# Editing an antibody Fv against a thioredoxin domain-containing protein

The target is a thioredoxin domain-containing protein from Desulfurobacterium.

Target (residues unprefixed): MKRKIAISLFLAAAFIGGCGQNKTVSQKKPAVQKDSQESKKPKCAVGYNFELTTVNGKKIKLSDFKGKVVVLQFFGTFCPTCRREIPVLNKLYEEYGGKVVVIGMNTDYEGNPPPALKQFVKEEGIKYPVVVTDQKTWMNYPGYFTGSDIIPQTFFIDKNGDVCYYGVGFAPGDEARYKAAIDKLLHG

Starting Fv (heavy chain H: and light chain L:, each numbered sequentially): VH: QVQLVQSGAEVKETGESLNISCKVSGNSFTRYWISWVRQMPGNGLEWMGRILPAASATNYRPSFQGHVTISADKSTSTAYLQWRSLKASDTAMYYCARPRNEGGFGNYLDNALAIWGQGTMVTVSS VL: EIVMTQSPLTLPVTPGAPASISCRSSQSSRIGNGKIFVDWYLQKPGQSPQLLIYLTDDRFSGVPDRFSGSGSGTDFTLKISRVEAEDVGVYYCMQSGPISDFGQGTRLEIK

Structure prediction before any mutation:
């Protein structure tokens, strides 16, 4: 039961009648019917087409991965939460038969990846490409979408290069959320 | 059902400290951005800033940076707006508000403030 | 910092007539090539604000279809096809994004 708070004359009707949402009028049985593929598509934003060098010296662009779902993880080598996420990201990279690309976007270093980062990749068993991010890339992903300086941050990019979902931090249960987002983007 | 329930009205003097609260009931607290919005008497709405409790991440509108502190207590599912030293110009209605989508995961563009608290009136006399 | 500017600031309307409220942003994008999207809110007298339109043109659940939003670039519009007495209040636009602010508000009045 909502509590009405009697605060000065302004809040005489303090209770906001239920959520502003009406209960959605659904006359349909959810999973029983053949559904329409015309359901409303979520809005996505054009992904910034970075060009960065991997720890193995290969230059990659976001546009190289058109036709695939791309997951970007902004991370630091000193970040315990980022390191806990690595096994999950390895699994996502490997289990979709090449339809999903994961890219680690390192934030500790500047310019070309140093040997220390390549060694970190080997030691942590990272299976996916790792690059050093730059300020423009940072500003077009964490800067644009979250405005937050924390890491890790993950960005989920559809087959057309558009950013559709993101995650801030990493917590129990996020693997399932990441899989659901990837599945939605693969089938949309 | 998610509800945002704010602490009661406050009458304070210039120079005093203040902490007002926004308790979130219903779904998970820590995964949602909680925003604070000021409305001075006779004026429009002003977004002050927000917090994502799971990461203790904050964003402030620059004009409020350093004047207020936004924080959260995960154990009580409560967000706070705090002043160290109130000014008469802090007299206003303060709302907390939240999107319906999680801030740590969800469609990135839908950050609209769908759920609002009832407001906390703060009156600061000189 | 993106500033949202509304016009008109006061909008007297005959009951049943259409109404249109403009919201203009100071920039077409905060950074990079990203688009600006706008959310619209109504604050009825004595009440907390309520969401009407999100992502420029999507109606929030329970909002009557006489409300519609449109726009792109720097120019955004909220339209009410037929104003009713219950629509009285102050309308605010706000840029959708992680750091944003409201327009100054448009008071809709029945004349």
């Amino acid at each position: 039961m909502k509590r009405k708070i009697a605060i000065s004359l302004f809040l005489a009707a303090a209770f906001i009648g239920g959520c502003g949402q009406n209960k959605t009028v659904s006359q349909k049985k959810p999973a029983v019917q053949k559904d329409s593929q015309e359901s409303k598509k979520p809005k996505c934003a054009v992904g910034y087409n970075f060009e960065l060098t991997t720890v193995n010296g290969k230059k990659i662009k976001l546009s190289d991965f058109k036709g695939k779902v791309v997951v970007l993880q902004f991370f630091g080598t000193f970040c315990p939460t980022c390191r806990r996420e690595i096994p999950v990201l390895n699994k996502l990279y490997e289990e979709y038969g090449g339809k999903v690309v994961v890219i680690g976007m390192n934030t500790d270093y500047e310019g070309n990846p140093p040997p220390a980062l390549k060694q970190f990749v080997k030691e942590e068993g990272i299976k996916y490409p790792v690059v050093v991010t730059d300020q423009k890339t940072w500003m077009n992903y964490p800067g644009y979408f979250t405005g937050s300086d924390i890491i890790p941050q993950t960005f989920f990019i559809d087959k057309n290069g558009d950013v559709c979902y993101y995650g801030v931090g990493f917590a129990p249960g996020d693997e399932a959320r990441y899989k659901a987002a990837i599945d939605k983007l693969l089938h949309g | 059902q998610v509800q945002l329930v704010q602490s009661g009205a406050e009458v304070k003097e210039t120079g005093e400290s203040l902490n007002i609260s926004c308790k979130v009931s219903g779904n998970s607290f820590t995964r949602y951005w909680i925003s604070w919005v000021r409305q001075m008497p006779g004026n429009g709405l002003e977004w002050m800033g927000r917090i994502l409790p799971a990461a203790s991440a904050t964003n402030y509108r620059p004009s409020f940076q350093g004047h207020v502190t936004i924080s959260a207590d995960k154990s009580t599912s409560t967000a706070y707006l705090q002043w160290r030293s109130l000014k008469a110009s802090d007299t206003a209605m303060y709302y907390c508000a939240r999107p319906r989508n999680e801030g740590g995961f969800g469609n990135y563009l839908d950050n609209a403030l769908a759920i609002w608290g009832q407001g906390t009136m703060v009156t600061v006399s000189s | 910092e993106i500033v949202m500017t509304q016009s008109p600031l006061t909008l007297p309307v005959t009951p049943g007539a259409p109404a249109s409220i403009s919201c203009r942003s100071s920039q077409s994008s905060r950074i990079g090539n990203g688009k600006i999207f706008v959310d619209w809110y109504l604050q009825k007298p004595g009440q907390s604000p309520q969401l009407l339109i999100y992502l420029t043109d999507d109606r929030f659940s329970g909002v009557p279809d006489r409300f519609s939003g449109s726009g792109s670039g720097t120019d955004f519009t909220l339209k009410i096809s037929r104003v009713e007495a219950e629509d009285v209040g102050v309308y605010y636009c706000m840029q959708s994004g992680p750091i944003s602010d409201f327009g100054q508000g448009t008071r809709l009045e029945i004349k």

All structures and effects on binding here are a prediction model's presumably reasonable guesses, not measurements.

## Variant 1

H:Asn107, in CDR-H3, rests against Tyr165 and hydrogen-bonds to the backbones of Lys43 and Cys164. What does threonine in its place do?

Result: It scores about level with the starting design, which remains the reference. Threonine keeps only the Tyr165 contact, but H:Asn111 gains a hydrogen bond to Tyr166, perhaps compensating.

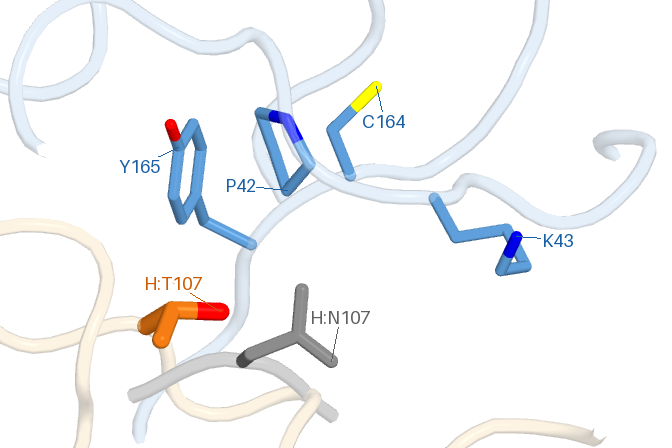
Threonine (orange) in place of H:Asn107 (gray), with target residues Lys43, Cys164 and Tyr165 (blue). In every panel, a dashed line is a polar contact in that particular model; the description keeps to bonds found in a majority of the models.

## Variant 2

H:Asn59, in CDR-H2, hydrogen-bonds to the Gly147 backbone. How does tyrosine in its place fare?

Result: This edit is predicted to impair binding. The ring lies against Gly147 without that bond, and CDR-L1 loses contacts with Met139 and Tyr144, possibly because the added bulk displaces the Fv.

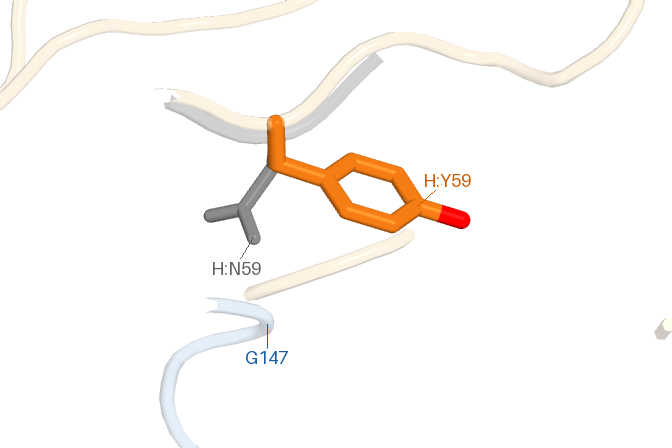
Tyrosine in place of H:Asn59, beside Gly147.

## Variant 3

In CDR-H3, H:Leu109 sits against Lys43 and Cys44, while H:Asn111 grazes Tyr166. What about arginine in place of H:Leu109 and histidine in place of H:Asn111?

Result: A large predicted loss. No reliable complex emerges. Arginine may repel Lys43, but neither edit is tested alone.

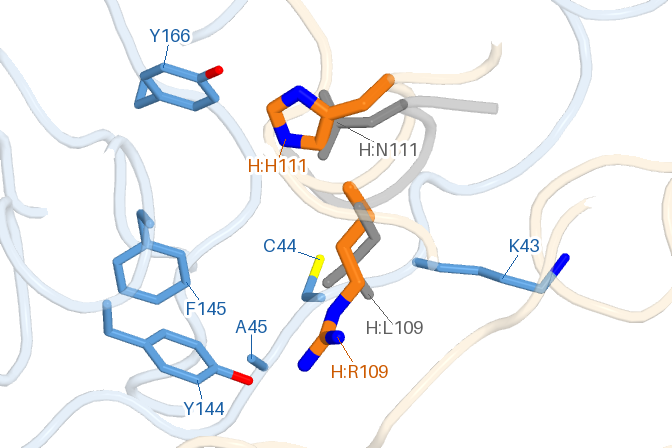
Arginine and histidine in place of H:Leu109 and H:Asn111, with Lys43, Cys44 and Tyr166.

## Variant 4

H:Phe105, in CDR-H3, nestles among Phe156, Arg177, Tyr178 and Ala181. What happens with arginine in its place?

Result: The variant scores below the reference. Only the Arg177 contact survives, bringing like charges together. This largely nonpolar patch probably suits an aromatic ring better.

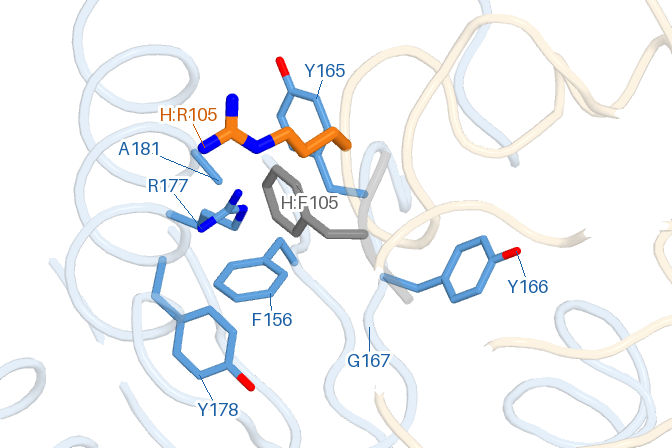
Arginine in place of H:Phe105, among Phe156, Arg177, Tyr178 and Ala181.

## Variant 5

H:Ala55 (CDR-H2) brushes Ile150, and L:Asp57 (CDR-L2) forms a salt bridge with Lys43. What follows from valine in place of H:Ala55 and glycine in place of L:Asp57?

Result: A predicted gain, and both edits enter the reference. Valine reaches Val168 and Gly169, while glycine gives up the salt bridge. Added nonpolar contact may outweigh that loss, though either edit could be responsible.

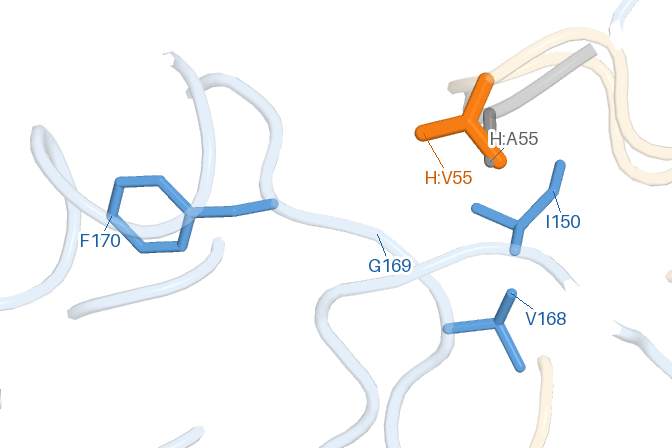
Valine in place of H:Ala55, near Ile150, Val168 and Gly169.

## Variant 6

In CDR-H3, H:Glu102 pairs with Arg177, and H:Asn111 skims Tyr166. How do threonine in place of H:Glu102 and isoleucine in place of H:Asn111 compare?

Result: The variant is expected to be a weaker binder. Neither new residue holds a steady contact. The missing salt bridge is a plausible cause, but its effect is not isolated.

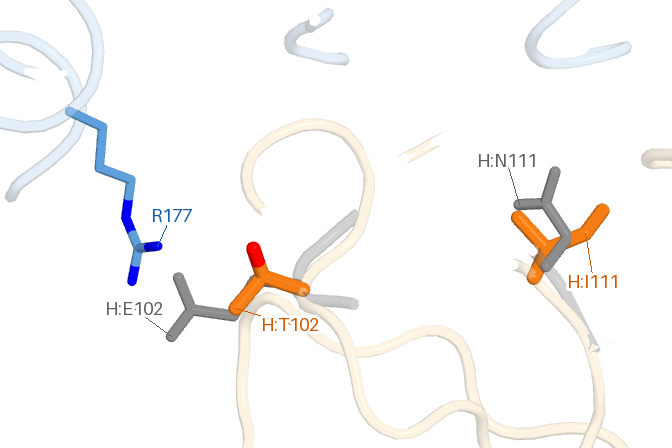
Threonine and isoleucine in place of H:Glu102 and H:Asn111, with Arg177.

## Variant 7

H:Val55 touches Val168 and Gly169, while H:Tyr108 (CDR-H3) lies against Cys44, Ala45, Phe145, Cys164 and Tyr166. What about aspartate in place of H:Val55 and phenylalanine in place of H:Tyr108?

Result: The pair scores far below the reference. Aspartate moves to Ile150, and phenylalanine trades Cys44 and Ala45 for Val163. Charge on a nonpolar patch, the missing hydroxyl, or both may be responsible.

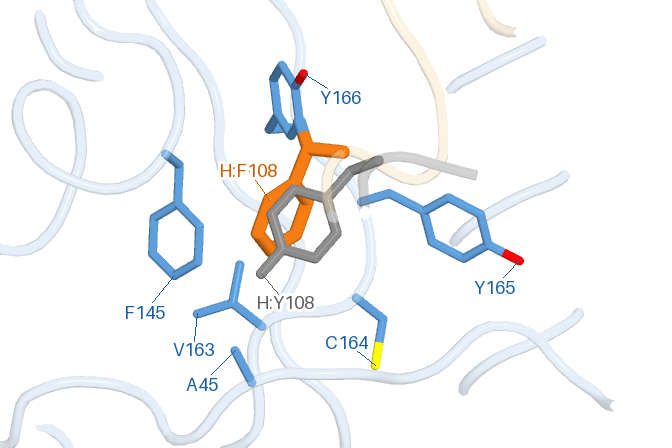
Phenylalanine in place of H:Tyr108, with Phe145, Val163, Cys164 and Tyr166.

## Variant 8

H:Arg50, in CDR-H2, hydrogen-bonds to the Thr146 backbone. What does tyrosine in its place bring?

Result: A large predicted loss. Tyrosine makes the same bond, so local contacts do not explain it. The pose shifts, however, and H:Arg31 no longer leans on Arg177, nor H:Val55 on Gly169.

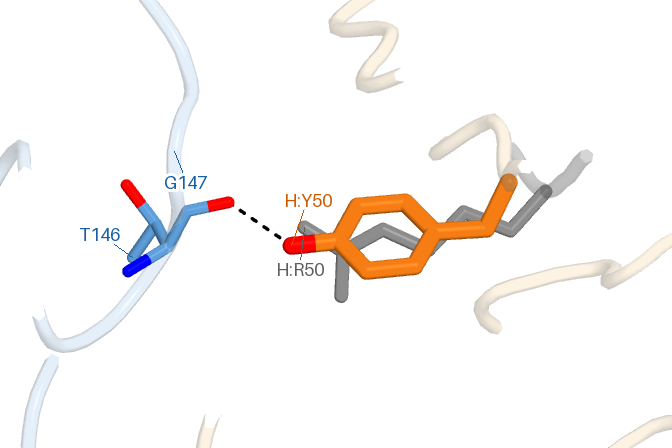
Tyrosine in place of H:Arg50, beside Thr146 and Gly147.

## Variant 9

H:Ser28, in CDR-H1, has no lasting target contact. What if arginine takes its place?

Result: This is expected to be a much weaker binder. The Fv adopts a different pose, with the new arginine close to Arg177, so repulsion may contribute.

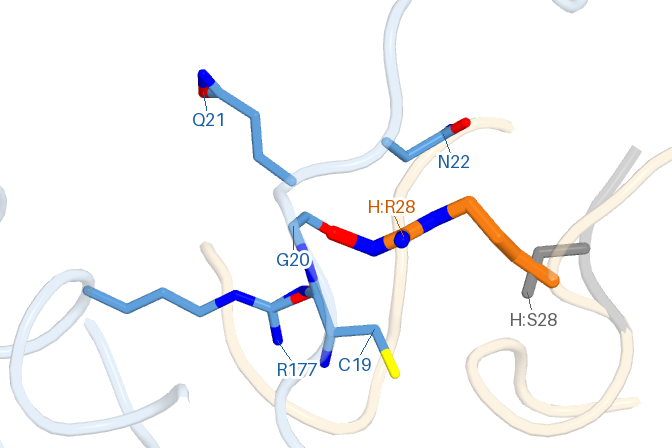
Arginine in place of H:Ser28, with Arg177 and Cys19 through Asn22.

## Variant 10

H:Gly103 (CDR-H3) just reaches Tyr166, and framework residue L:Tyr54 makes no consistent contact. How do lysine in place of H:Gly103 and arginine in place of L:Tyr54 fare?

Result: Together they are predicted to impair binding severely. The Fv cannot be placed with confidence. Lysine might crowd the loop, but the two effects cannot be separated.

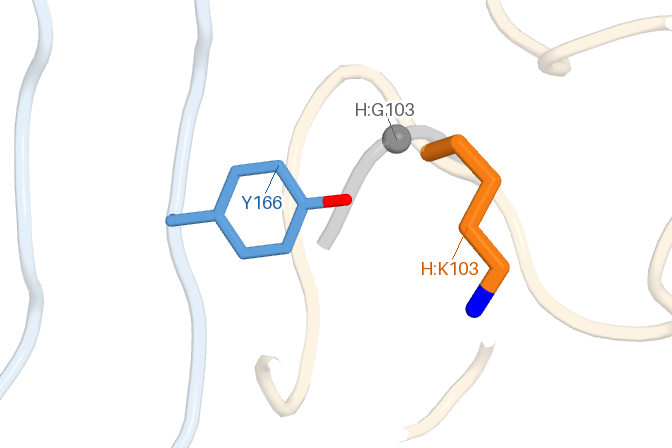
Lysine in place of H:Gly103, overlaid on the reference pose near Tyr166.

## Variant 11

H:Leu52, in CDR-H2, presses against Val168. What happens with serine in its place?

Result: The variant scores far below the reference. No dependable pose is found. Small, polar serine probably cannot cover Val168 as leucine does.

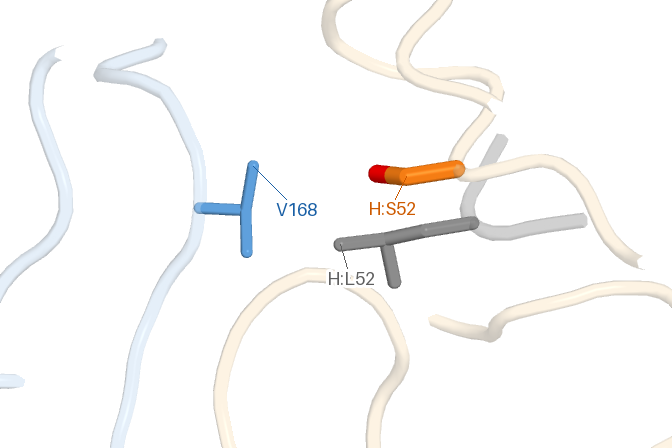
Serine in place of H:Leu52, beside Val168.

## Variant 12

In the current reference, H:Asn107 lightly touches Pro42, Lys43, Cys164 and Tyr165. What does glycine in its place do?

Result: It is predicted to improve binding and joins the reference. Glycine still grazes Pro42, Cys164 and Tyr165, while H:Asn59 gains a hydrogen bond to the Thr146 backbone. As with threonine, the amide seems dispensable, and glycine's flexibility may help the loop settle.

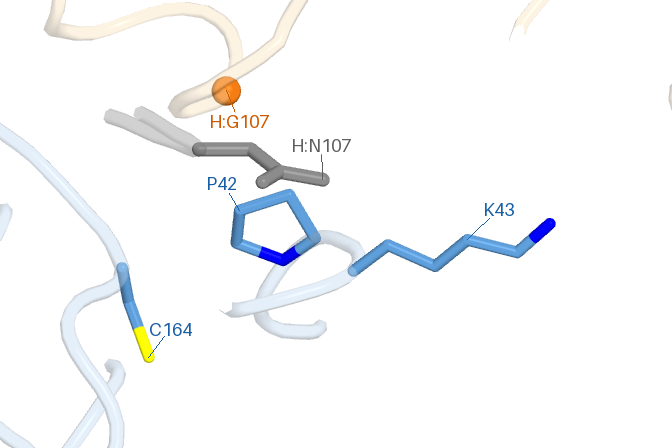
Glycine in place of H:Asn107, near Pro42, Lys43 and Cys164.

## Variant 13

H:Val55 now rests on Val168. How does asparagine in its place compare?

Result: The predicted loss is large. Asparagine hydrogen-bonds to the Val168 backbone, but H:Leu52 loses its hold on that residue. Nonpolar cover here seems worth more than a new hydrogen bond.

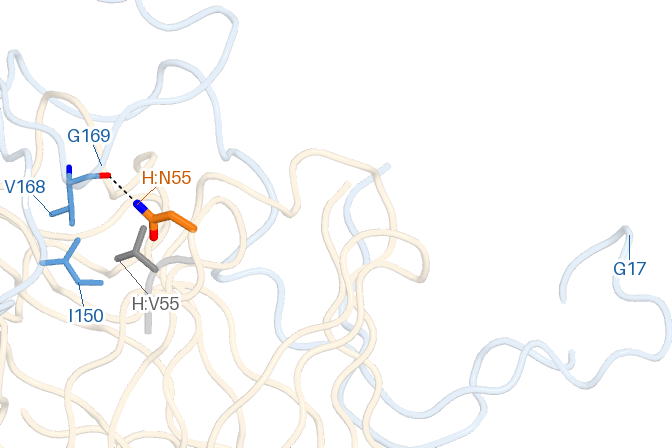
Asparagine in place of H:Val55, with Ile150, Val168 and Gly169.

## Variant 14

H:Ser56 (CDR-H2) has no regular target partner, and H:Gly103 brushes Tyr166. What about threonine in place of H:Ser56 and arginine in place of H:Gly103?

Result: The pair scores far below the reference. Threonine stays unengaged, while arginine gains a salt bridge to Asp174 and a hydrogen bond to the Val168 backbone. These contacts do not explain the loss. The loop may need H:Gly103, though both variants replacing it carry a second edit.

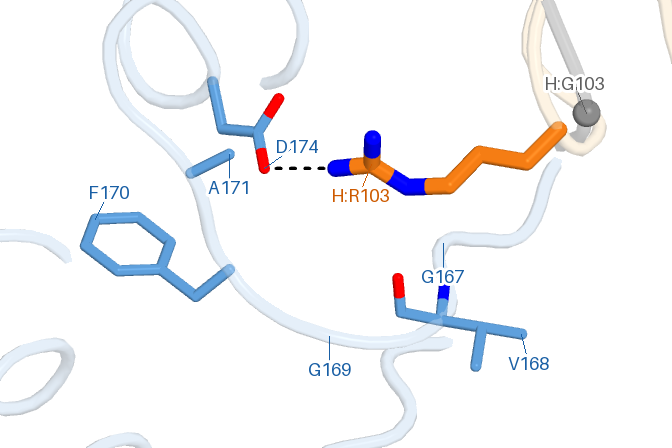
Arginine in place of H:Gly103, with Val168 and Asp174.

## Variant 15

H:Phe29, in CDR-H1, makes no persistent target contact. What follows from serine in its place?

Result: The variant is expected to be a stronger binder and becomes the reference. Serine only grazes Arg177, but H:Arg31 gains a hydrogen bond to the Val168 backbone and H:Ala57 meets Ile150, while H:Phe105 leaves Phe156 and Tyr166. The benefit is probably indirect, through loop rearrangement.

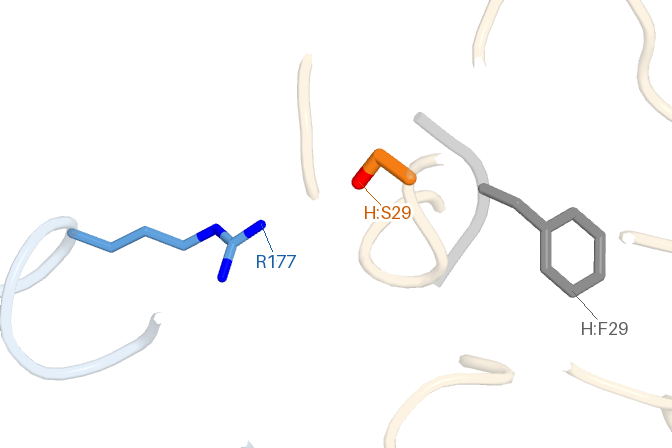
Serine in place of H:Phe29, near Arg177.

## Variant 16

H:Arg31, in CDR-H1, bonds to the Val168 backbone, pairs with Asp174 and lies against like-charged Arg177. What does aspartate in its place do?

Result: A predicted loss. Aspartate pairs with Arg177, but loses the Val168 bond and sits near negative Asp174. H:Glu102 also loses its bridge to Arg177, so the reversal seems to cost more than it brings.

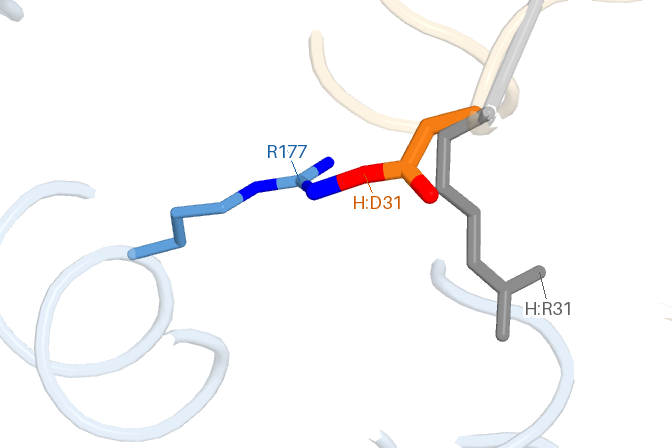
Aspartate in place of H:Arg31, beside Arg177.

## Variant 17

H:Gly104, in CDR-H3, shares a backbone-to-backbone hydrogen bond with Tyr166. How does aspartate in its place fare?

Result: It is predicted to impair binding greatly. The bond disappears, and aspartate finds no stable partner. Close approach to this target strand probably leaves little room for a side chain.

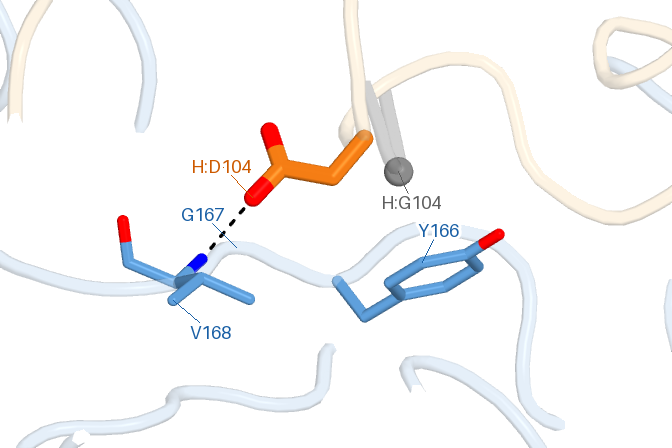
Aspartate in place of H:Gly104, with Tyr166, Gly167 and Val168.

## What does this target want?

The best design overall is variant 15: VH: QVQLVQSGAEVKETGESLNISCKVSGNSSTRYWISWVRQMPGNGLEWMGRILPAVSATNYRPSFQGHVTISADKSTSTAYLQWRSLKASDTAMYYCARPRNEGGFGGYLDNALAIWGQGTMVTVSS VL: EIVMTQSPLTLPVTPGAPASISCRSSQSSRIGNGKIFVDWYLQKPGQSPQLLIYLTGDRFSGVPDRFSGSGSGTDFTLKISRVEAEDVGVYYCMQSGPISDFGQGTRLEIK

It carries H:Ser29, H:Val55, H:Gly107 and L:Gly57, and scores far above the start, with a confidently predicted interface.

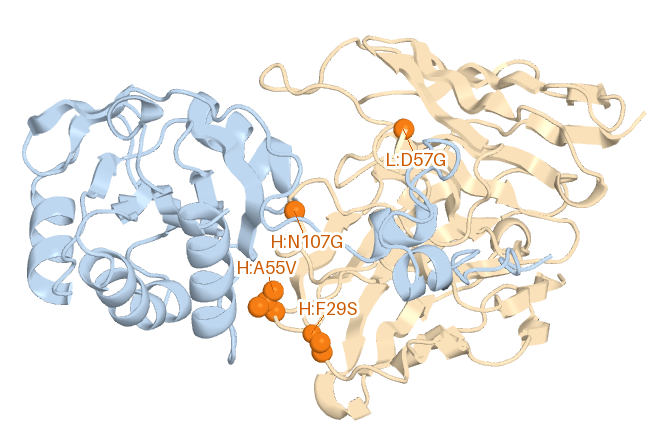
The final complex, with the target pale blue, the binder pale orange and changed side chains as orange spheres.

The predictions favor a CDR-H3 lying close along the strand from Cys164 to Val168, held by backbone hydrogen bonds from H:Gly104 and H:Tyr108. Glycine suits H:104, H:107 and possibly H:103, while aromatic H:Phe105 and H:Tyr108 cover the neighboring surface. Around Val168 and Ile150, the preference is for nonpolar H:Leu52 and H:Val55.

Among polar contacts, the predictions favor keeping H:Arg31 opposite Asp174, probably H:Glu102 opposite Arg177, and H:Arg50 and H:Asn59 at the backbone of Thr146 and Gly147. At the edge, they prefer serine to phenylalanine at H:29.

They argue against added positive charge near Arg177, polar replacements at H:52 or H:55, tyrosine at H:50 or H:59, and charged residues in place of the CDR-H3 glycines at H:103 and H:104.